# Shaping a minibinder for a FecR domain

The target is a FecR domain-containing protein from Pseudomonadota.

Target sequence: MAITTAALARCLIAATTFLIAQAATAASPIGQIKTAAGAVTVERAGASKSLAVGDRVYESDTIVTGNGTVGITFVDNSMMALGPQTRLALDQFAFDPTTHDGRFNASLSKGTLTVKSGQIVKQTPEAMRIKTPAALLGVRGTEFAVRADDAPIAQAP

Starting binder: SIIDEFKSALKLVRKEDSDDDDDDDDDDYAIDVDVTQISNSPVYILIKKPSPDANTLKYIFFELKNGKLTIIGPVNFPKSDFQ

The predicted pose of the binder on its target:
């Protein structure tokens, strides 16, 4: 009887420890909305909601502008501004604030994007990449702008 | 126009009026372009370049169309447009 009680206690402790370890993997914000005007939304986890100044953005977010504009500052001090009719996916972002090592991958499927690069690019040129419908852009410099003309509406309905 | 759209978007990221922080060391273009597929929809790129004129921001304007990257030309903006 004593052995059975000790075995149950160990199982409960192990299960509790495992649950705590999983909770430590919660996502952290990668940036914050600094400016916003007009219609700006985020598509996150299959849902769409409005963005406002002060809102945080996360890896895997897609930022969408209609007639509006938005400015975003990221935790590596890089900055992005989206013009009207723009769709930008924040595909991957990792940044070590001690070493400045990182990765910033984004996809611009349409619209206008202005970038002022930050510590990720300063540490490692081309660790920031912008994918467009026709080209992959490896970022080495401090400032650029890109316009991808609209893809046809014939995205699969 | 595309240049006007770019200027308006640049104003959103250029809140600094210190030209010393824009001391560029770039002898090359700020972006490496790797064409991934040929498309009828062009991509336009504006890349910041060093400017010897303290009152001017200098850019090079590119078009990527049908797999071909073409320099359209220099684009200069007065720094006063961004203050």
């Amino acid at each position: 009887m004593a052995i059975t009680t000790a075995a149950l206690a160990r199982c409960l402790i192990a299960a509790t420890t495992f649950l705590i370890a999983q909770a430590a993997t919660a996502a952290s914000p990668i940036g914050q909305i600094k400016t916003a005007a007009g219609a700006v939304t985020v598509e996150r986890a299959g849902a769409s909601k409005s963005l406002a100044v002060g809102d945080r953005v996360y890896e895997s977010d897609t930022i969408v502008t209609g007639n509006g504009t938005v400015g975003i500052t990221f935790v590596d001090n890089s900055m992005m501004a989206l013009g009207p009719q723009t769709r930008l996916a924040l595909d991957q972002f990792a940044f070590d604030p001690t070493t400045h090592d990182g990765r910033f991958n984004a996809s611009l499927s349409k619209g206008t994007l202005t970038v002022k690069s930050g510590q990720i690019v300063k540490q490692t040129p081309e660790a920031m990449r912008i994918k467009t419908p026709a080209a992959l852009l490896g970022v080495r410099g401090t400032e650029f702008a890109v316009r991808a003309d609209d893809a046809p509406i014939a995205q699969a309905p | 126009s595309i240049i006007d759209e770019f200027k308006s978007a640049l104003k959103l990221v250029r809140k600094e009026d210190s030209d010393d922080d824009d001391d560029d060391d770039d002898d090359d273009y700020a972006i490496d372009v790797d064409v991934t597929q040929i498309s009828n929809s062009p991509v336009y790129i504006l890349i910041k370049k060093p400017s010897p004129d303290a009152n001017t921001l200098k850019y090079i304007f590119f078009e990527l169309k049908n797999g071909k990257l073409t320099i359209i030309g220099p684009v200069n903006f007065p720094k006063s447009d961004f203050q």

Every verdict on binding here comes from a computed prediction, as does every structure; nothing is measured.

## The first strand and the loop beyond it

Problem: The starting binder is the working design. What does T36I, just past its first strand, do?

Solution: Predicted affinity falls sharply, and the change is dropped. T36 hydrogen-bonds to the backbone of target A134 and A135, which isoleucine's side chain cannot do. The strand pairing also slips by two residues: I36 pairs with target L136, and binder D32 replaces A30 opposite target R140.

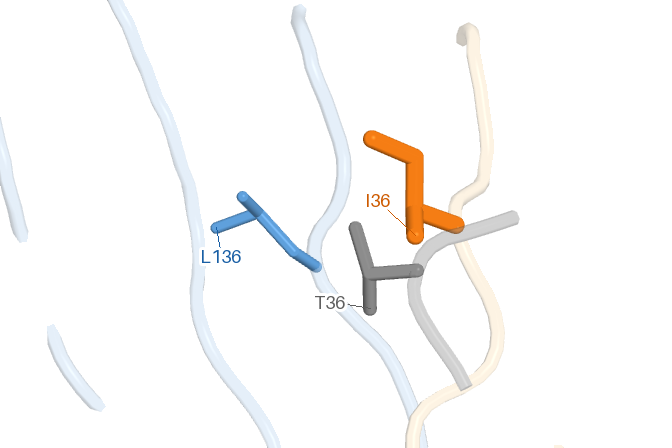
T36I beside target L136, with the old side chain gray, the new one orange and target residues blue. In every panel, a dashed line is a polar contact in that particular model; a bond that most other predictions lack is treated as absent in the text.

Problem: What if D32E and D34E lengthen two acids on the first strand?

Solution: The modelled interface deteriorates, so neither is kept. Both backbone hydrogen bonds survive and E34 rests against target L136, but position 32 loses its salt bridge with target R140. Preserving charge need not preserve geometry.

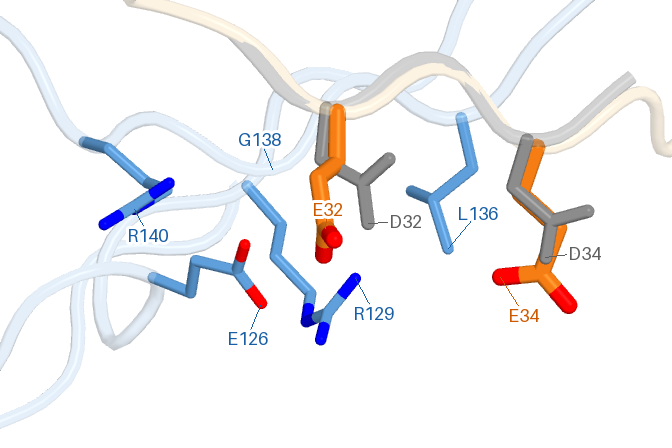
D32E and D34E with target E126, L136, G138 and R140.

Problem: How does D34N, which removes a charge from that strand, fare?

Solution: It gives a poorer predicted binder and is set aside. N34 gains a hydrogen bond to target E126, but its backbone partner switches from target L136 to G138. The binder shifts and its A30 comes unpaired, which may outweigh the new bond.

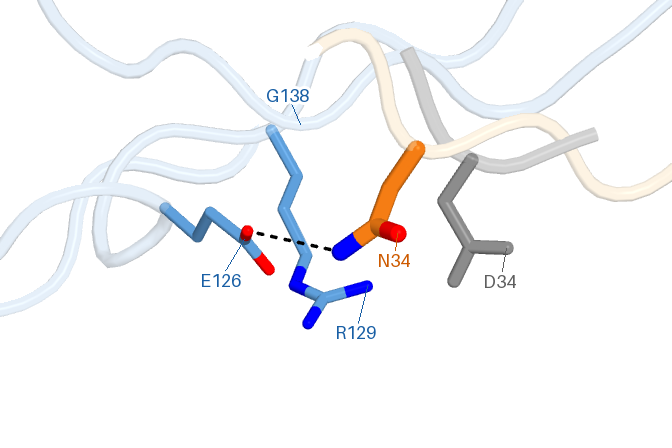
D34N with target E126, R129 and G138.

## The helix and the third strand

Problem: What follows when E5F puts an aromatic ring early in the helix?

Solution: The change is predicted to be very harmful, and E5 stays. Phenylalanine lies against target R147 but cannot replace glutamate's salt bridge to it. Farther away, binder A30 loses its backbone bonds to target R140 and G141.

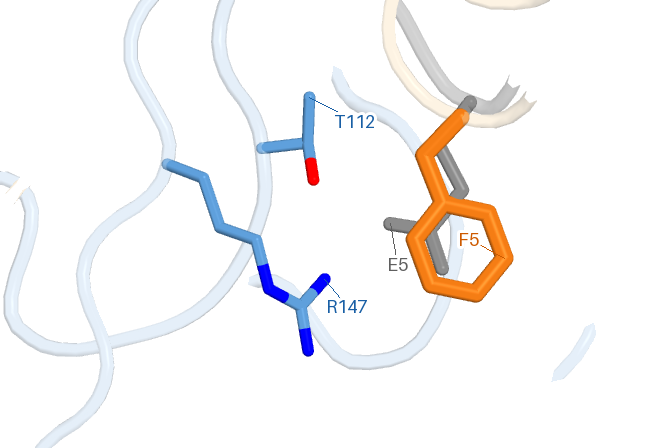
E5F near target T112 and R147.

Problem: What happens when L10R in the helix accompanies T36I in the loop?

Solution: Predicted affinity falls steeply, and both are discarded. R10 trades leucine's packing on target T114 and E143 for a salt bridge with E143, while binder F6 loses much of its packing. I36 stays paired with target A134 this time, but again lacks threonine's hydroxyl. Since T36I alone is so costly, the effect of L10R is unclear.

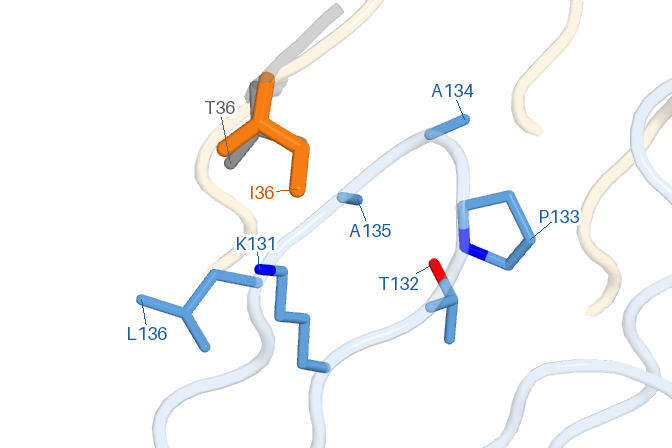
T36I along target residues K131 to L136.

Problem: How do E16P at the helix end and Y59F in the third strand affect the design?

Solution: Together they are predicted to be harmless, but offer no gain to carry forward. Neither E16 nor P16 has a lasting target contact. Without tyrosine's hydroxyl, F59 loses both the hydrogen bond and the packing with target E143, suggesting these are dispensable here.

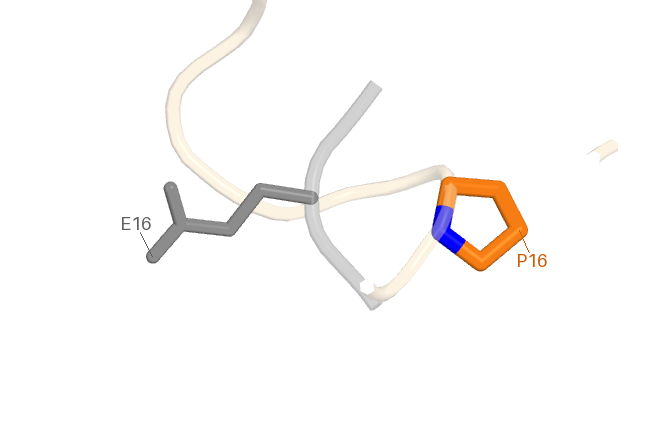
E16P, with no target residue near enough to show.

Problem: What does enlarging a hydrophobic helix residue with L10F do?

Solution: The modelled interface deteriorates badly, so L10 remains. The ring keeps leucine's contacts with target T114 and E143 and adds F144 and A145. However, binder A30 comes unpaired and I31 leaves target L137, so the extra bulk may disturb the first strand.

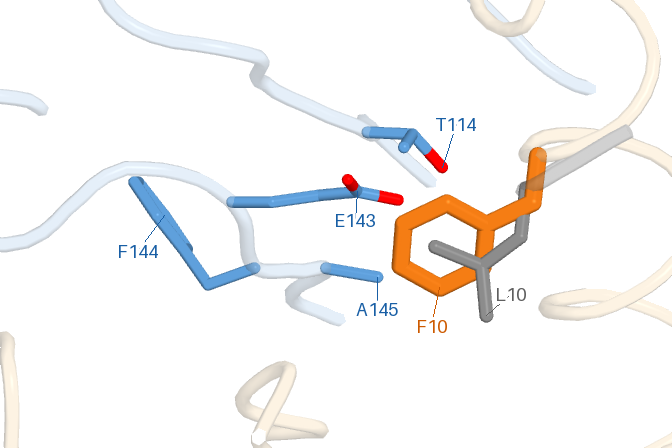
L10F among target T114, E143, F144 and A145.

## The strand edges and the helix face

Problem: What comes of A30P in the first strand with L46M in the second?

Solution: The result is a poorer predicted binder, and neither is retained. M46 preserves the backbone bond to target A145. Proline has no backbone NH to donate, which may explain why position 30 releases target R140 and G141; the binder moves, and its D32 takes those partners.

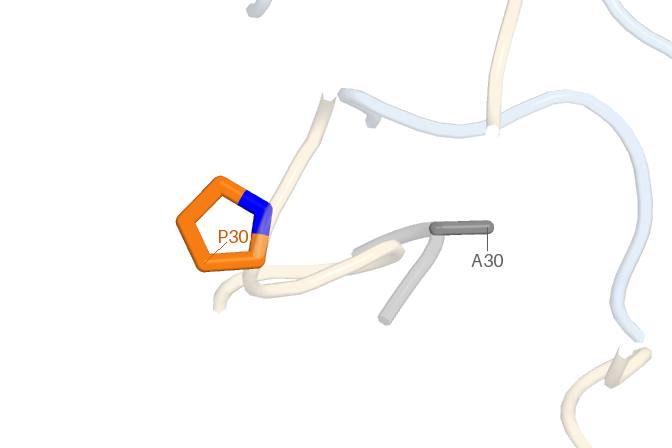
A30P, with no target residue within drawing distance.

Problem: How does the design respond to L12Y in the helix and D26Q in the acidic loop?

Solution: Predicted affinity falls, leaving the working design unchanged. Y12 still meets target A81 but exchanges target T69 for T35, and binder A30 loses its pairing. Position 26 has no stable contact either way, making tyrosine the likelier, though unproven, cause.

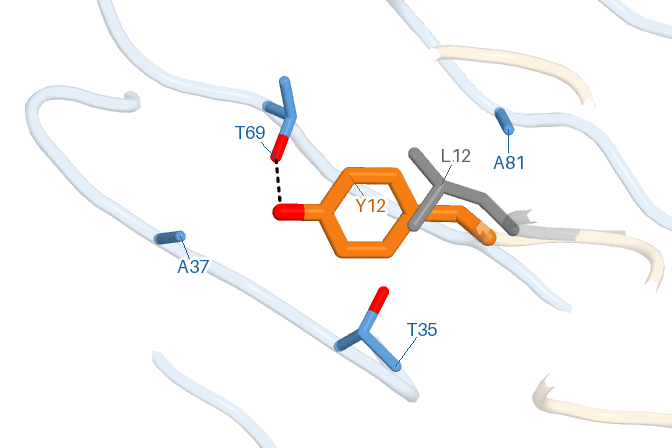
L12Y with target T35, A37, T69 and A81.

Problem: And L12I, combined with P42H just before the second strand?

Solution: This pair is predicted to be harmful and is left behind. I12 touches target T69 and A81 as leucine does, and H42 replaces proline's packing on target D149 with a backbone hydrogen bond. These local contacts do not explain the decline, although binder A30 and I31 again lose contacts.

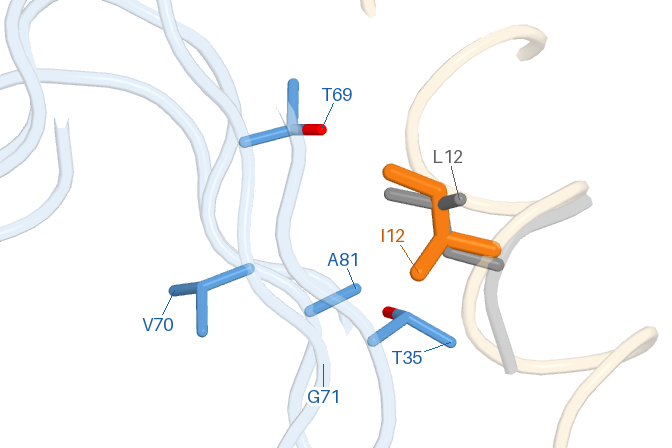
L12I with target T35, T69, V70, G71 and A81.

Problem: Does it matter if E5D shortens an acid in the helix?

Solution: The modelled interface deteriorates, so glutamate stays. Both acids form a salt bridge with target R147, and the contacts offer no explanation. Glutamate's longer reach may simply allow better geometry.

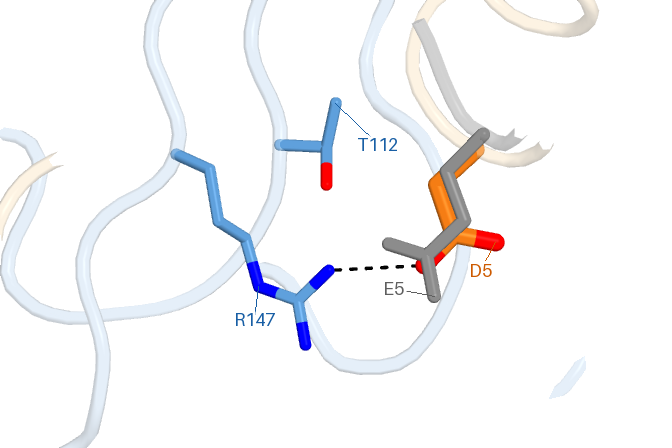
E5D beside target T112 and R147.

Problem: What is the effect of F6L, which removes a ring from the helix?

Solution: Predicted affinity holds about steady, and the working design keeps F6. Leucine gives up target T112 but still covers A145, V146 and R147, so a smaller hydrophobic side chain appears sufficient.

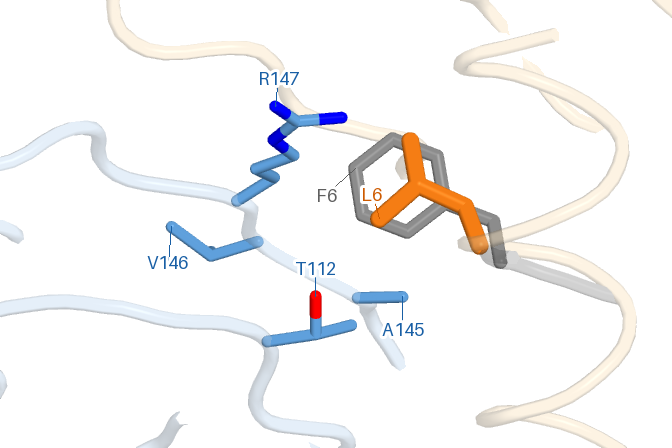
F6L with target T112, A145, V146 and R147.

Problem: What if L12W in the helix joins L46I in the second strand?

Solution: This is a far poorer predicted binder, and both changes are dropped. I46 keeps its backbone bond to target A145 and adds packing there. W12 leaves target T69 and A81 for K34, T35, G71, I72 and M79, while the binder shifts and its first strand slips. Tryptophan may be too large for the original site, though its effect is not isolated.

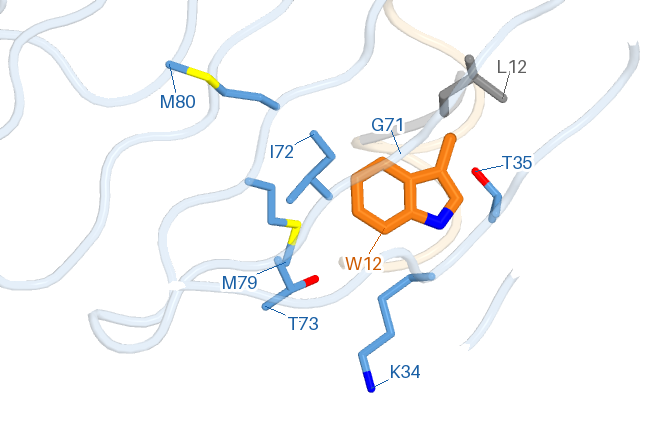
L12W among target K34, T35, G71, I72 and M79.

Problem: How do the helix changes E5D and L10F behave together?

Solution: They are predicted to be strongly harmful and are not adopted. D5 holds the salt bridge to target R147, and F10 again spreads onto target F144 and A145. Binder A30 and I31 lose contacts, much as with L10F alone.

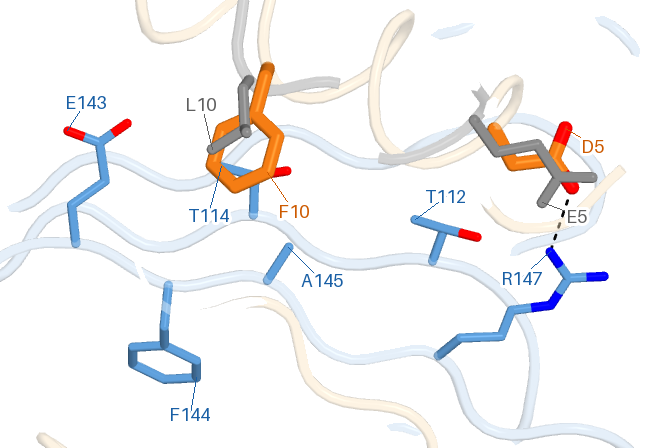
E5D and L10F with target T114, E143, F144, A145 and R147.

Problem: What do E16H in the helix and A30E in the first strand bring?

Solution: Predicted affinity falls, so neither goes forward. H16 gains contact with target K34, but E30 loses alanine's backbone bonds to target R140 and G141. The binder repositions with D32 in that role, echoing the design containing A30P.

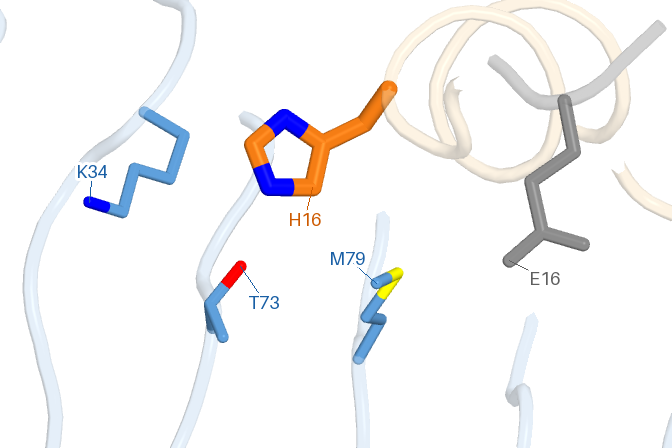
E16H near target K34, T73 and M79.

## The first strand, the helix flank and the connecting loop

Problem: What happens when V35P places proline at the end of the first strand?

Solution: Predicted affinity rises, and V35P enters the working design. Like valine, proline only grazes target A134 and A135. Next door, binder T36 gains a hydrogen bond to the backbone of target P133 and packing on A134, while binder I31 moves from target L137 and F144 to V139. Proline's restricted backbone may help position the loop.

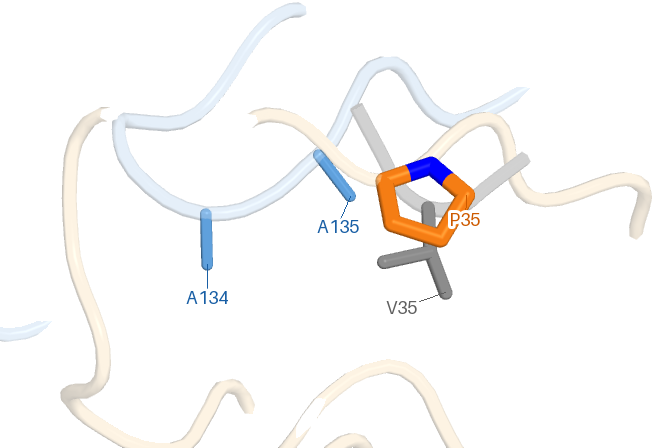
V35P beside target A134 and A135.

Problem: With P35 in place, what do A9L and E16M do in the helix?

Solution: The modelled interface improves, and both join the working design. Where alanine hardly reaches the target, L9 settles against its A81, L82, G83 and T112. E16 by now touches target M79; M16 keeps that contact and adds target K34, T35 and G71. Both plausibly bury more surface, but their contributions cannot be separated.

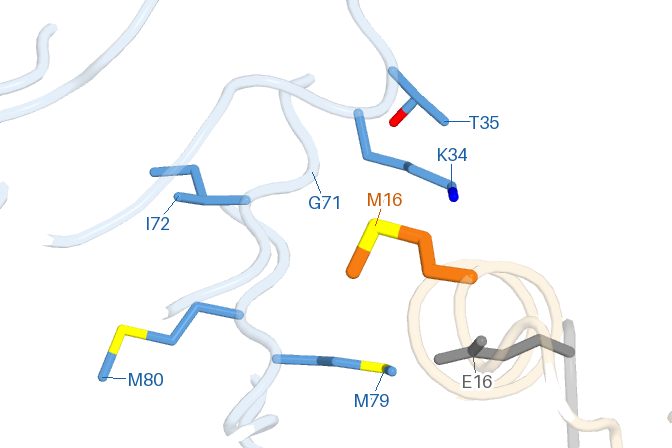
E16M with target K34, T35, G71 and M79.

Problem: How do S39M in the loop and K48Y in the second strand fare?

Solution: Predicted affinity falls a long way, and both are rejected. In the working design, S39 lies against target P133 and A134, while K48 pairs with and rests on target E143. The altered binder cannot be placed reliably, so its contacts cannot reveal which change is responsible.

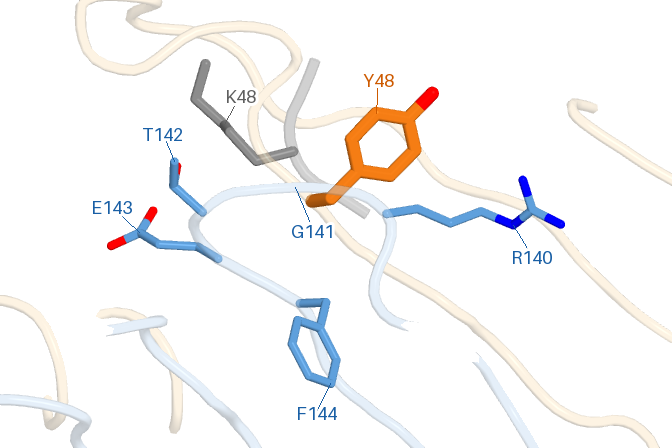
K48Y with target residues R140 to F144.

Problem: What does removing a loop side chain with I38G do?

Solution: It is predicted to be harmless, though without benefit, so I38 stays. Isoleucine only brushes target P133, P152 and I153, and glycine makes no persistent contact, so there is probably little to lose.

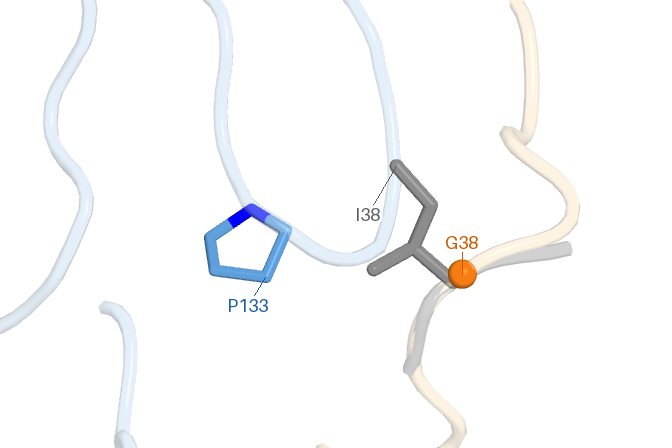
I38G near target P133.

## The whole interface

The best design carries A9L, E16M and V35P. It is a far better predicted binder than the start, with a confidently modelled interface.

Final sequence: SIIDEFKSLLKLVRKMDSDDDDDDDDDDYAIDVDPTQISNSPVYILIKKPSPDANTLKYIFFELKNGKLTIIGPVNFPKSDFQ

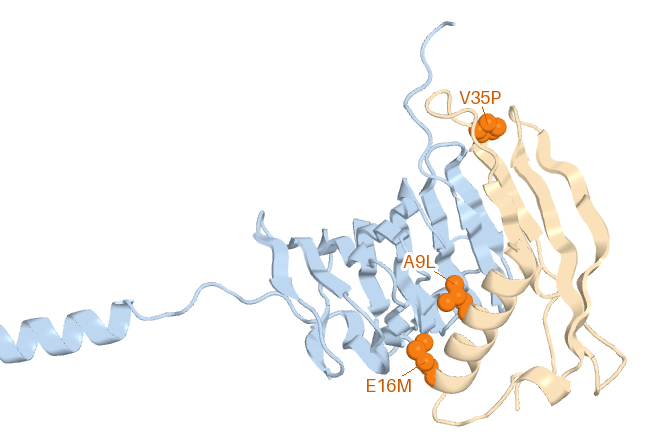
The final complex, with the target pale blue, the binder pale orange and the side chains changed from the start as orange spheres.

The predictions favor a binder that pairs its backbone with two stretches of the target. Binder A30, D32, D34 and T36 bond to target R140, G138, L136 and A134, while binder Y44, L46 and K48 bond to target R147, A145 and E143. Proline suits position 35, and threonine's hydroxyl appears important at 36. Slippage of the first strand accompanies many poorer predictions, even when the change lies in the helix.

On the helix, they favor glutamate at 5, facing target R147, and hydrophobic side chains of fitting size: phenylalanine or leucine at 6, leucine at 10 and 12, and L9 together with M16. The binder's I38 side chain and Y59 hydroxyl seem to matter little.

They argue against a ring at 5 or 10, a shorter acid at 5, asparagine at 34 and isoleucine at 36. Less certainly, because these come only in pairs of changes, they also disfavor large aromatics at 12, replacing A30, lengthening both D32 and D34, and combining S39M with K48Y.